Side-chain requirements of a minibinder against a STAS/SEC14 domain-containing protein

The target is a STAS/SEC14 domain-containing protein from Cytophagales, possibly a single domain of it. Its site is a largely helical, hydrophobic surface bordered by glutamates and a short loop. The structures and binding effects described here, however plausible, are computed predictions and have not been measured.

Target sequence: MKKFTLHADKYLEAIYDERLNLVELYWKEATKEMTEAEYRMIVTDIVDLMNRKYQEGVWSSPNWLLDNRDFRFVMSPKLQEWQAKYVFTKTTKTVTQKCAVVMSADFITQFTIEQTFEEHQFTHFRTKYFTDLQQANEWLQE

Starting 64-residue binder: SEREELREELEEIIEEAKENGFEDEAEEFSKAFEELFDLFGNDGGIDFIYKFLKYIAKKLEELK

In silico complex, binder last:
Amino acid sequence: MKKFTLHADKYLEAIYDERLNLVELYWKEATKEMTEAEYRMIVTDIVDLMNRKYQEGVWSSPNWLLDNRDFRFVMSPKLQEWQAKYVFTKTTKTVTQKCAVVMSADFITQFTIEQTFEEHQFTHFRTKYFTDLQQANEWLQE
Amino acid sequence: SEREELREELEEIIEEAKENGFEDEAEEFSKAFEELFDLFGNDGGIDFIYKFLKYIAKKLEELK
């Protein structure tokens, strides 16, 4: 079973692990300097790719690992609304999907992440927060 | 007035945190509030700042 690179730059390494049916997002500290336009572009590219593969019948509806330990981008309320509409509309499936979030060390960044899930949470994601990557991975394999 | 109300709410949370021995967290909450307020407090984001206050109040309760 293969791992596929979905995106790789100074902000993010995104991988699809076919064996686990898992999208893994490893955000980097350079995100402190990331603009909203850059964030929007990255998210759009990943979500559109996953949705295309799903529609083609090649990949299933995946679980998600968000490694936000080094994530430093602070999302505005308006960007949170856009992301919720775009991501959840494009990823909405009939099967509940797990989303493991390894928490950002930056307090405000983590607040905005949690607000996005609370304010715009859709029933197809079961989201849990972790301080440890290993625990997140163990939960995703349960 | 809204600005003053937000700061009064913050101060109540900060005082409670200190009374319970969470001085480091109180400083973290205060620093985070000022940064968030600088980013969004002037663009019609007052509601967002109130949500942050609720968030730190929840975090304080989890510490107890």
């Amino acid at each position: 079973m293969k791992k596929f690179t979905l995106h790789a730059d100074k902000y993010l390494e995104a991988i699809y692990d076919e064996r686990l049916n898992l999208v893994e997002l490893y955000w980097k500290e350079a995100t402190k300097e990331m603009t909203e336009a850059e964030y929007r572009m990255i998210v759009t590219d990943i979500v559109d790719l996953m949705n295309r593969k799903y529609q083609e019948g090649v990949w299933s509806s995946p679980n998600w690992l968000l490694d936000n330990r080094d994530f430093r981008f602070v999302m505005s309320p308006k960007l949170q609304e856009w992301q919720a509409k775009y991501v959840f509309t494009k990823t909405t499936k009939t099967v509940t999907q797990k989303c493991a979030v390894v928490m950002s060390a930056d307090f405000i960044t983590q607040f905005t992440i949690e607000q996005t899930f609370e304010e715009h949470q859709f029933t197809h994601f079961r989201t849990k927060y972790f301080t440890d990557l290993q625990q997140a991975n163990e939960w995703l394999q349960e | 007035s809204e600005r003053e109300e937000l700061r009064e709410e913050l101060e109540e949370i900060i005082e409670e945190a200190k009374e319970n021995g969470f001085e480091d967290e109180a400083e973290e909450f205060s620093k985070a509030f000022e940064e968030l307020f600088d980013l969004f407090g002037n663009d019609g984001g007052i509601d967002f700042i109130y949500k942050f206050l609720k968030y730190i109040a929840k975090k304080l309760e989890e510490l107890k």

The binder's second and third helices initially cover target Phe107, Ile108 and Phe111, and also reach target Val74, Ser76, Pro77, Glu114 and Glu119. Each variant is made from, and compared with, the best design so far, called the parent.

(1) In the binder's third helix, phenylalanine 48 changes to leucine and phenylalanine 52 to tryptophan. Phe48 contacts target Pro77 and Phe111, while Phe52 contacts target Phe107 and Phe111. Predicted binding worsens sharply, and the parent stays. The variant cannot be placed reliably on the target. Leucine may leave a gap, or tryptophan may crowd the interface, but their effects cannot be separated.

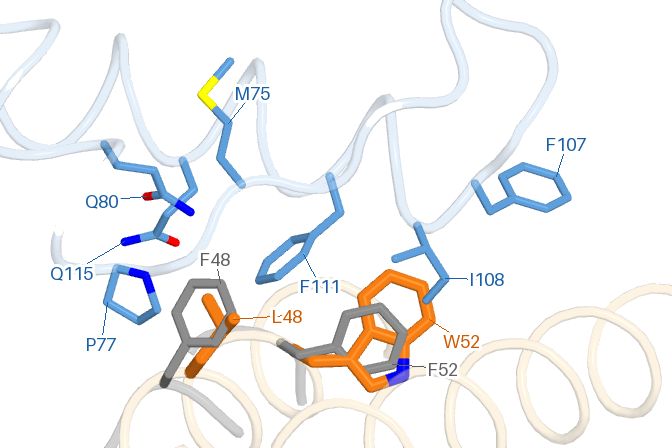
Phenylalanine 48 to leucine and phenylalanine 52 to tryptophan, with old side chains gray, new ones orange, and target residues including Pro77, Phe107 and Phe111 blue. Dashes in these pictures mark polar contacts in a single prediction; the text goes by what most predictions agree on, which may be fewer bonds.

(2) The replacement is tyrosine 55 to lysine, in the third helix. The tyrosine lies against target Phe107, Phe111 and Glu114, hydrogen bonding to the last. This binder is predicted to fall far short of the parent and is discarded. No dependable binding mode emerges, suggesting that a positive charge near Glu114 cannot substitute for the ring and its hydroxyl.

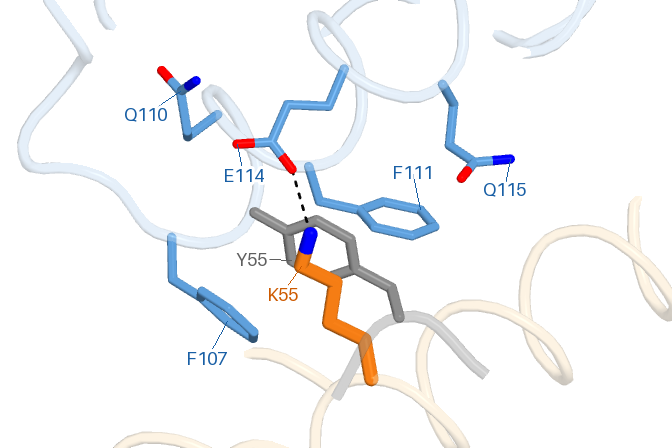
Tyrosine 55 to lysine, with target Phe107, Phe111 and Glu114.

(3) Lysine 58, a third-helix residue that grazes target Glu118, changes to leucine. The variant is expected to keep about the affinity of the parent, which is retained. Leucine finds no lasting partner, and binder Lys51 stops packing against target Glu119, so both peripheral contacts appear to contribute little.

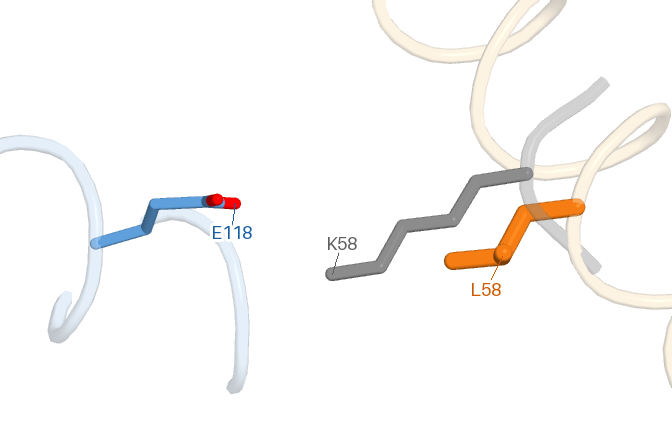
Lysine 58 to leucine, with target Glu118.

(4) The second helix receives two replacements, aspartate 24 to glutamate and leucine 36 to phenylalanine. Asp24 has no stable target contact, whereas Leu36 meets target Ile108 and Phe111. Their modelled effect is to strengthen binding, and the variant becomes the parent. Phe36 keeps both partners, and Glu24 stays off the interface. Binder Phe52 gains contact with target Ile108 as binder Ala32 loses it, and Lys51 no longer packs against target Glu119. The larger ring plausibly fills the hydrophobic interface better, although neither replacement is tested alone.

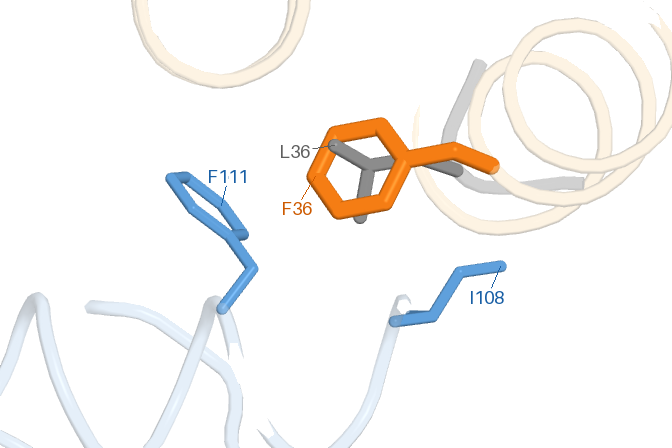
Leucine 36 to phenylalanine, with target Ile108 and Phe111.

(5) Glutamate 16, in the first helix and without a regular target partner, changes to aspartate. Computed affinity is essentially unaltered, and the parent stays. Aspartate is likewise unengaged, so shortening this acidic side chain probably leaves the interface undisturbed.

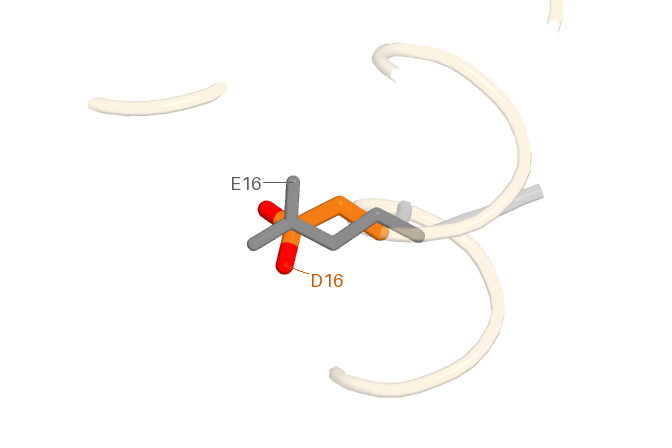
Glutamate 16 to aspartate, with no target residue near enough to draw.

(6) Phenylalanine 40, which rests on target loop residues Val74 and Ser76 from the second helix, changes to tryptophan. Predicted binding worsens, and the replacement is dropped. Tryptophan keeps Ser76 but loses Val74, perhaps because the bulkier indole cannot settle as closely against the loop.

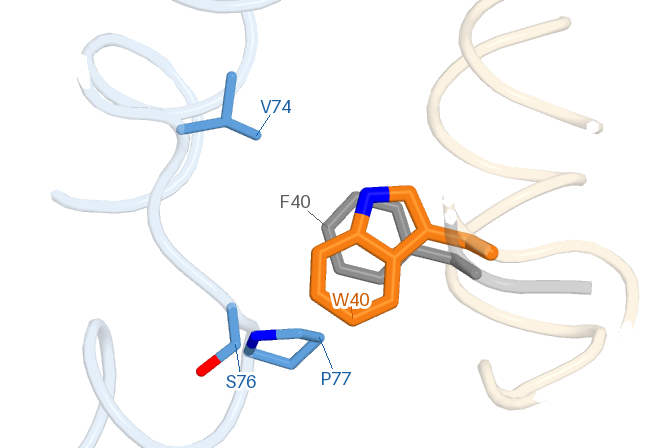
Phenylalanine 40 to tryptophan, with target Val74, Ser76 and Pro77.

(7) Isoleucine 46, a third-helix residue making no sustained target contact, changes to phenylalanine. In the model this binder roughly matches the parent, which is kept. The ring does not engage the target either, so its added hydrophobic surface presumably goes unused.

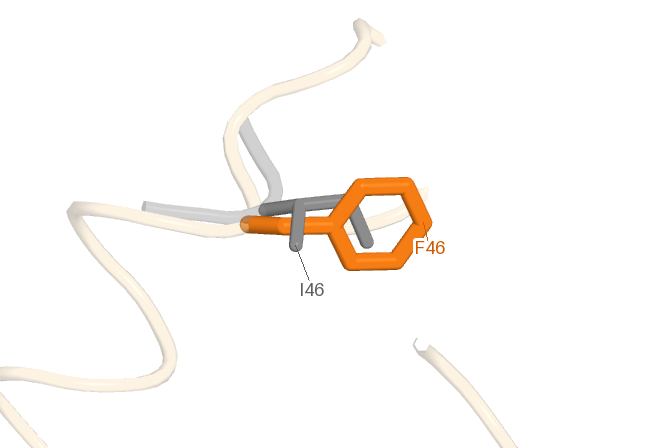
Isoleucine 46 to phenylalanine, with no target residue within drawing range.

(8) Glutamate 35, which leans on target Ile108 from the second helix, changes to valine. The variant is predicted to retain similar affinity and is not carried forward. Valine still meets Ile108, while binder Lys51 reaches target Phe111 and binder Lys58 forms a salt bridge with target Glu118. These added contacts bring no evident benefit, for reasons that remain unclear.

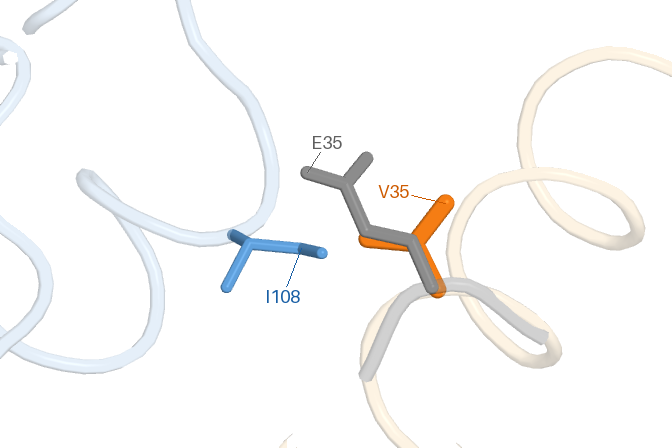
Glutamate 35 to valine, with target Ile108.

(9) Alanine 32, in the second helix and touching target Phe107, changes to asparagine. The computed effect is stronger binding, and this variant becomes the parent. Asn32 has the same partner, so the contacts alone do not explain the gain. Its larger amide side chain may cover more of the ring than a methyl group can.

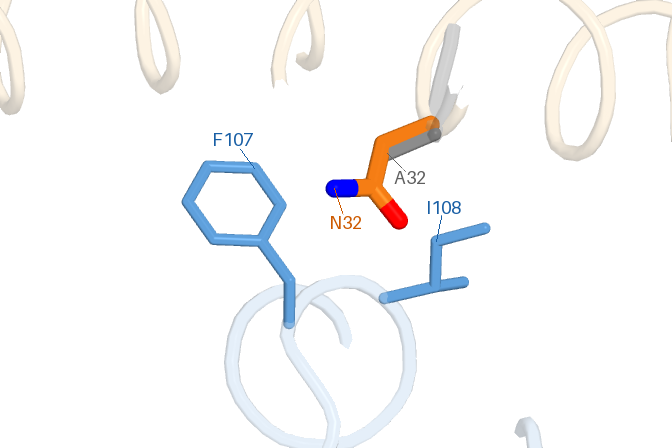
Alanine 32 to asparagine, with target Phe107 and Ile108.

(10) Leucine 39 changes to arginine and asparagine 42 to serine. Leu39, in the second helix, brushes target Val74, while Asn42, in a loop, has no consistent partner. Together the changes decrease predicted affinity, and neither is kept. Arg39 skims target Val74 and Ile108, Ser42 remains unengaged, and binder Phe40 loses target Ser76. The long, charged arginine may disturb the neighbouring ring, although a role for serine is not excluded.

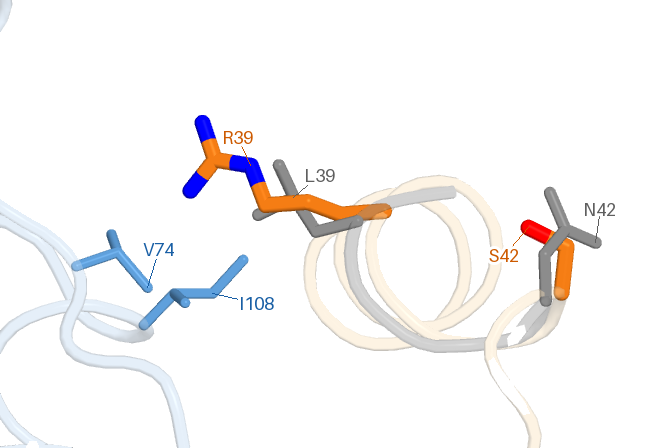
Leucine 39 to arginine and asparagine 42 to serine, with target Val74 and Ile108.

(11) Arginine 7 to lysine, at a first-helix position off the interface, accompanies leucine 39 to arginine, where leucine lightly touches target Val74. Modelled binding worsens, and the parent stays. Lys7 finds no partner, Arg39 sits against Val74, and binder Lys51 regains packing with target Glu119, but Phe40 again loses target Ser76. That loss may outweigh the contacts gained.

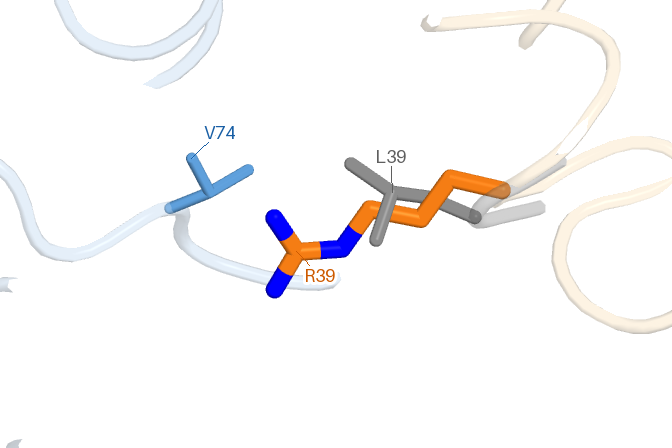
Leucine 39 to arginine, with target Val74.

(12) Phenylalanine 52, now nestled among target Phe107, Ile108 and Phe111, changes to aspartate. This binder is expected to underperform the parent by a wide margin and is discarded. It has no reliable docked position. Aspartate probably both removes central aromatic packing and puts a charge where shedding water is costly.

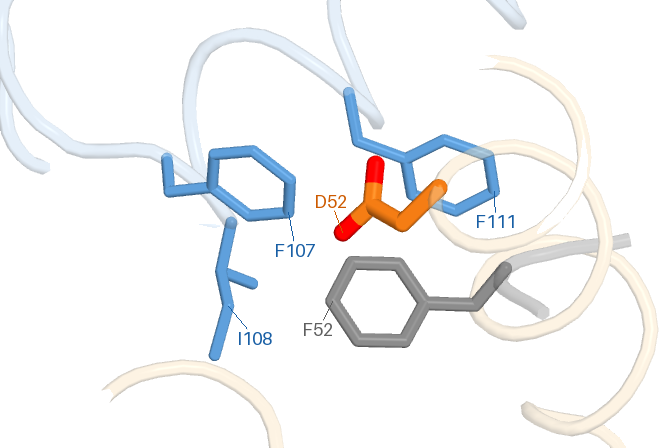
Phenylalanine 52 to aspartate, superimposed on the parent's pose, with target Phe107, Ile108 and Phe111.

(13) Phenylalanines 36 and 52 each change to leucine. Both rings contact target Ile108 and Phe111, and Phe52 also meets target Phe107. The variant is predicted to suffer a large loss of affinity, so the parent stays. No trustworthy complex is obtained. Because the starting design accommodates Leu36, suspicion falls more on position 52, although shrinking both residues may compound the loss of packing.

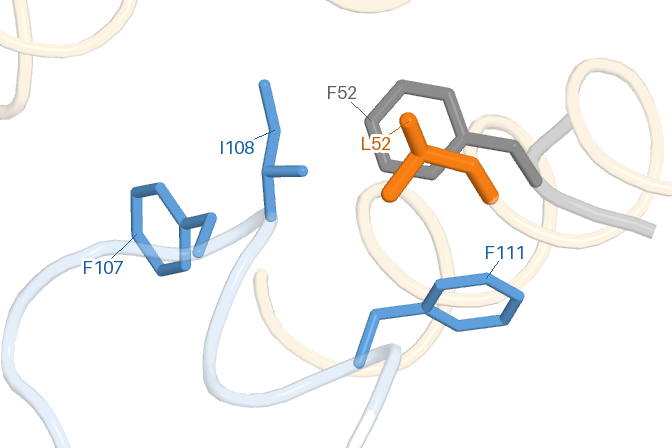
Phenylalanine 52 to leucine, with target Phe107, Ile108 and Phe111.

(14) Isoleucine 14 changes to leucine and leucine 39 to arginine. Ile14, in the first helix, lacks a stable target partner, and Leu39 just reaches target Val74. The predicted effect is weaker binding, and both replacements are dropped. Leu14 stays off the interface, Arg39 rests on Val74, and binder Phe40 once more loses target Serine 76. The same result with three different companions implicates arginine, though it is never tested alone.

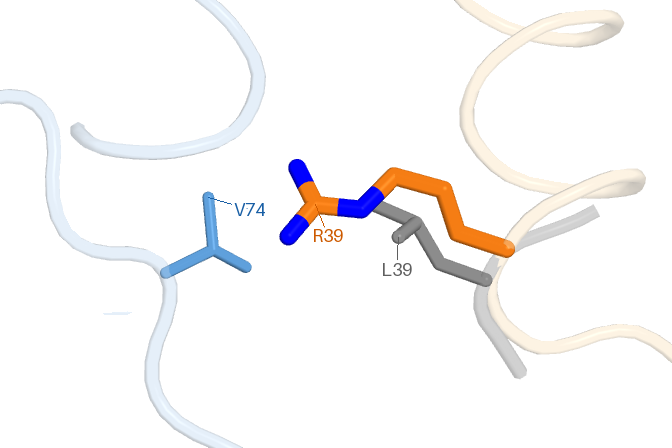
Leucine 39 to arginine, shown beside target Val74.

(15) Glutamate 23, a second-helix residue with no persistent target contact, changes to tyrosine. The change does not appreciably alter computed affinity, and the parent is kept. Tyrosine also remains unengaged, probably because it lies too far from the site.

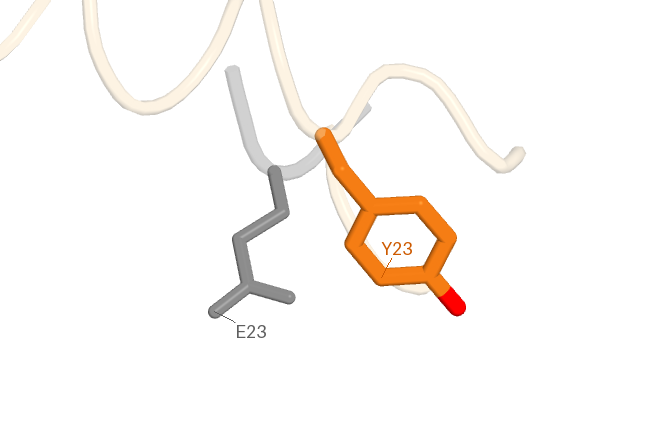
Glutamate 23 to tyrosine, with no target residue close enough to appear.

(16) Phenylalanine 52 changes to histidine and tyrosine 55 to aspartate. Both original rings contact target Phe107 and Phe111, with Phe52 also touching target Ile108 and Tyr55 hydrogen bonding to target Glu114. Predicted binding worsens greatly, and the parent stays. The variant's placement is uncertain. Both replacements reduce hydrophobic surface, and aspartate may also repel Glu114, but their shares of the loss are unknown.

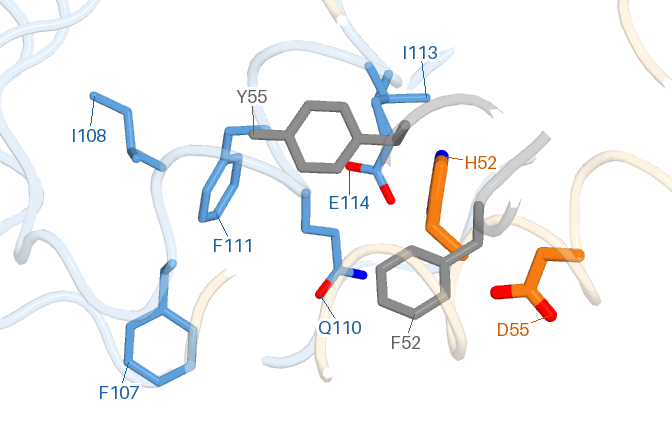
Phenylalanine 52 to histidine and tyrosine 55 to aspartate, with target Phe107, Ile108, Phe111 and Glu114.

The best design overall is variant 9, which carries aspartate 24 to glutamate, alanine 32 to asparagine and leucine 36 to phenylalanine. Its interface is modelled with confidence, and its predicted binding is far better than that of the starting design.

Final sequence: SEREELREELEEIIEEAKENGFEEEAEEFSKNFEEFFDLFGNDGGIDFIYKFLKYIAKKLEELK

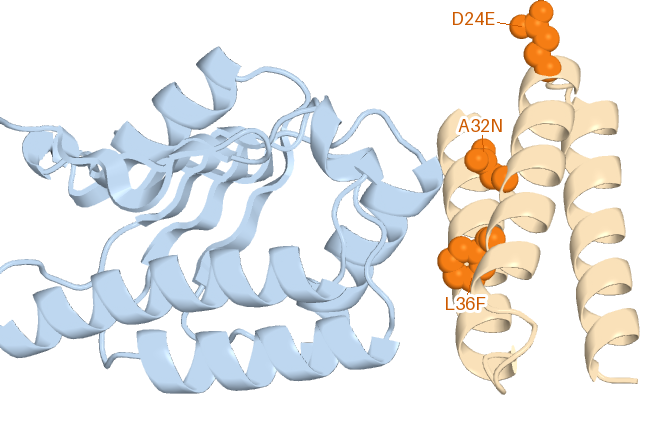
The final complex, with the target pale blue, the binder pale orange, and side chains that differ from the start as orange spheres.

Against this target, the predictions favor an aromatic cluster around target Phe107, Ile108 and Phe111. Single replacements most directly support binder Phe52 and Tyr55, the latter also hydrogen bonding to target Glu114. Support for phenylalanine at binder positions 36 and 48 comes only from paired changes. Asparagine is preferred to alanine at position 32, and phenylalanine to tryptophan at position 40, against the target loop. Binder Phe29, Ile56 and Lys59 also surround target Phe107, and binder Lys51 forms a salt bridge with target Glu119, but these positions remain untested.

The predictions disfavor charged residues in place of the rings at positions 52 and 55, and every variant that gives up Phe52 or introduces Arg39. Position 35 accepts glutamate or valine, and the replacements tried at positions 16, 23, 46 and 58, which have little or no target contact, offer no predicted gain.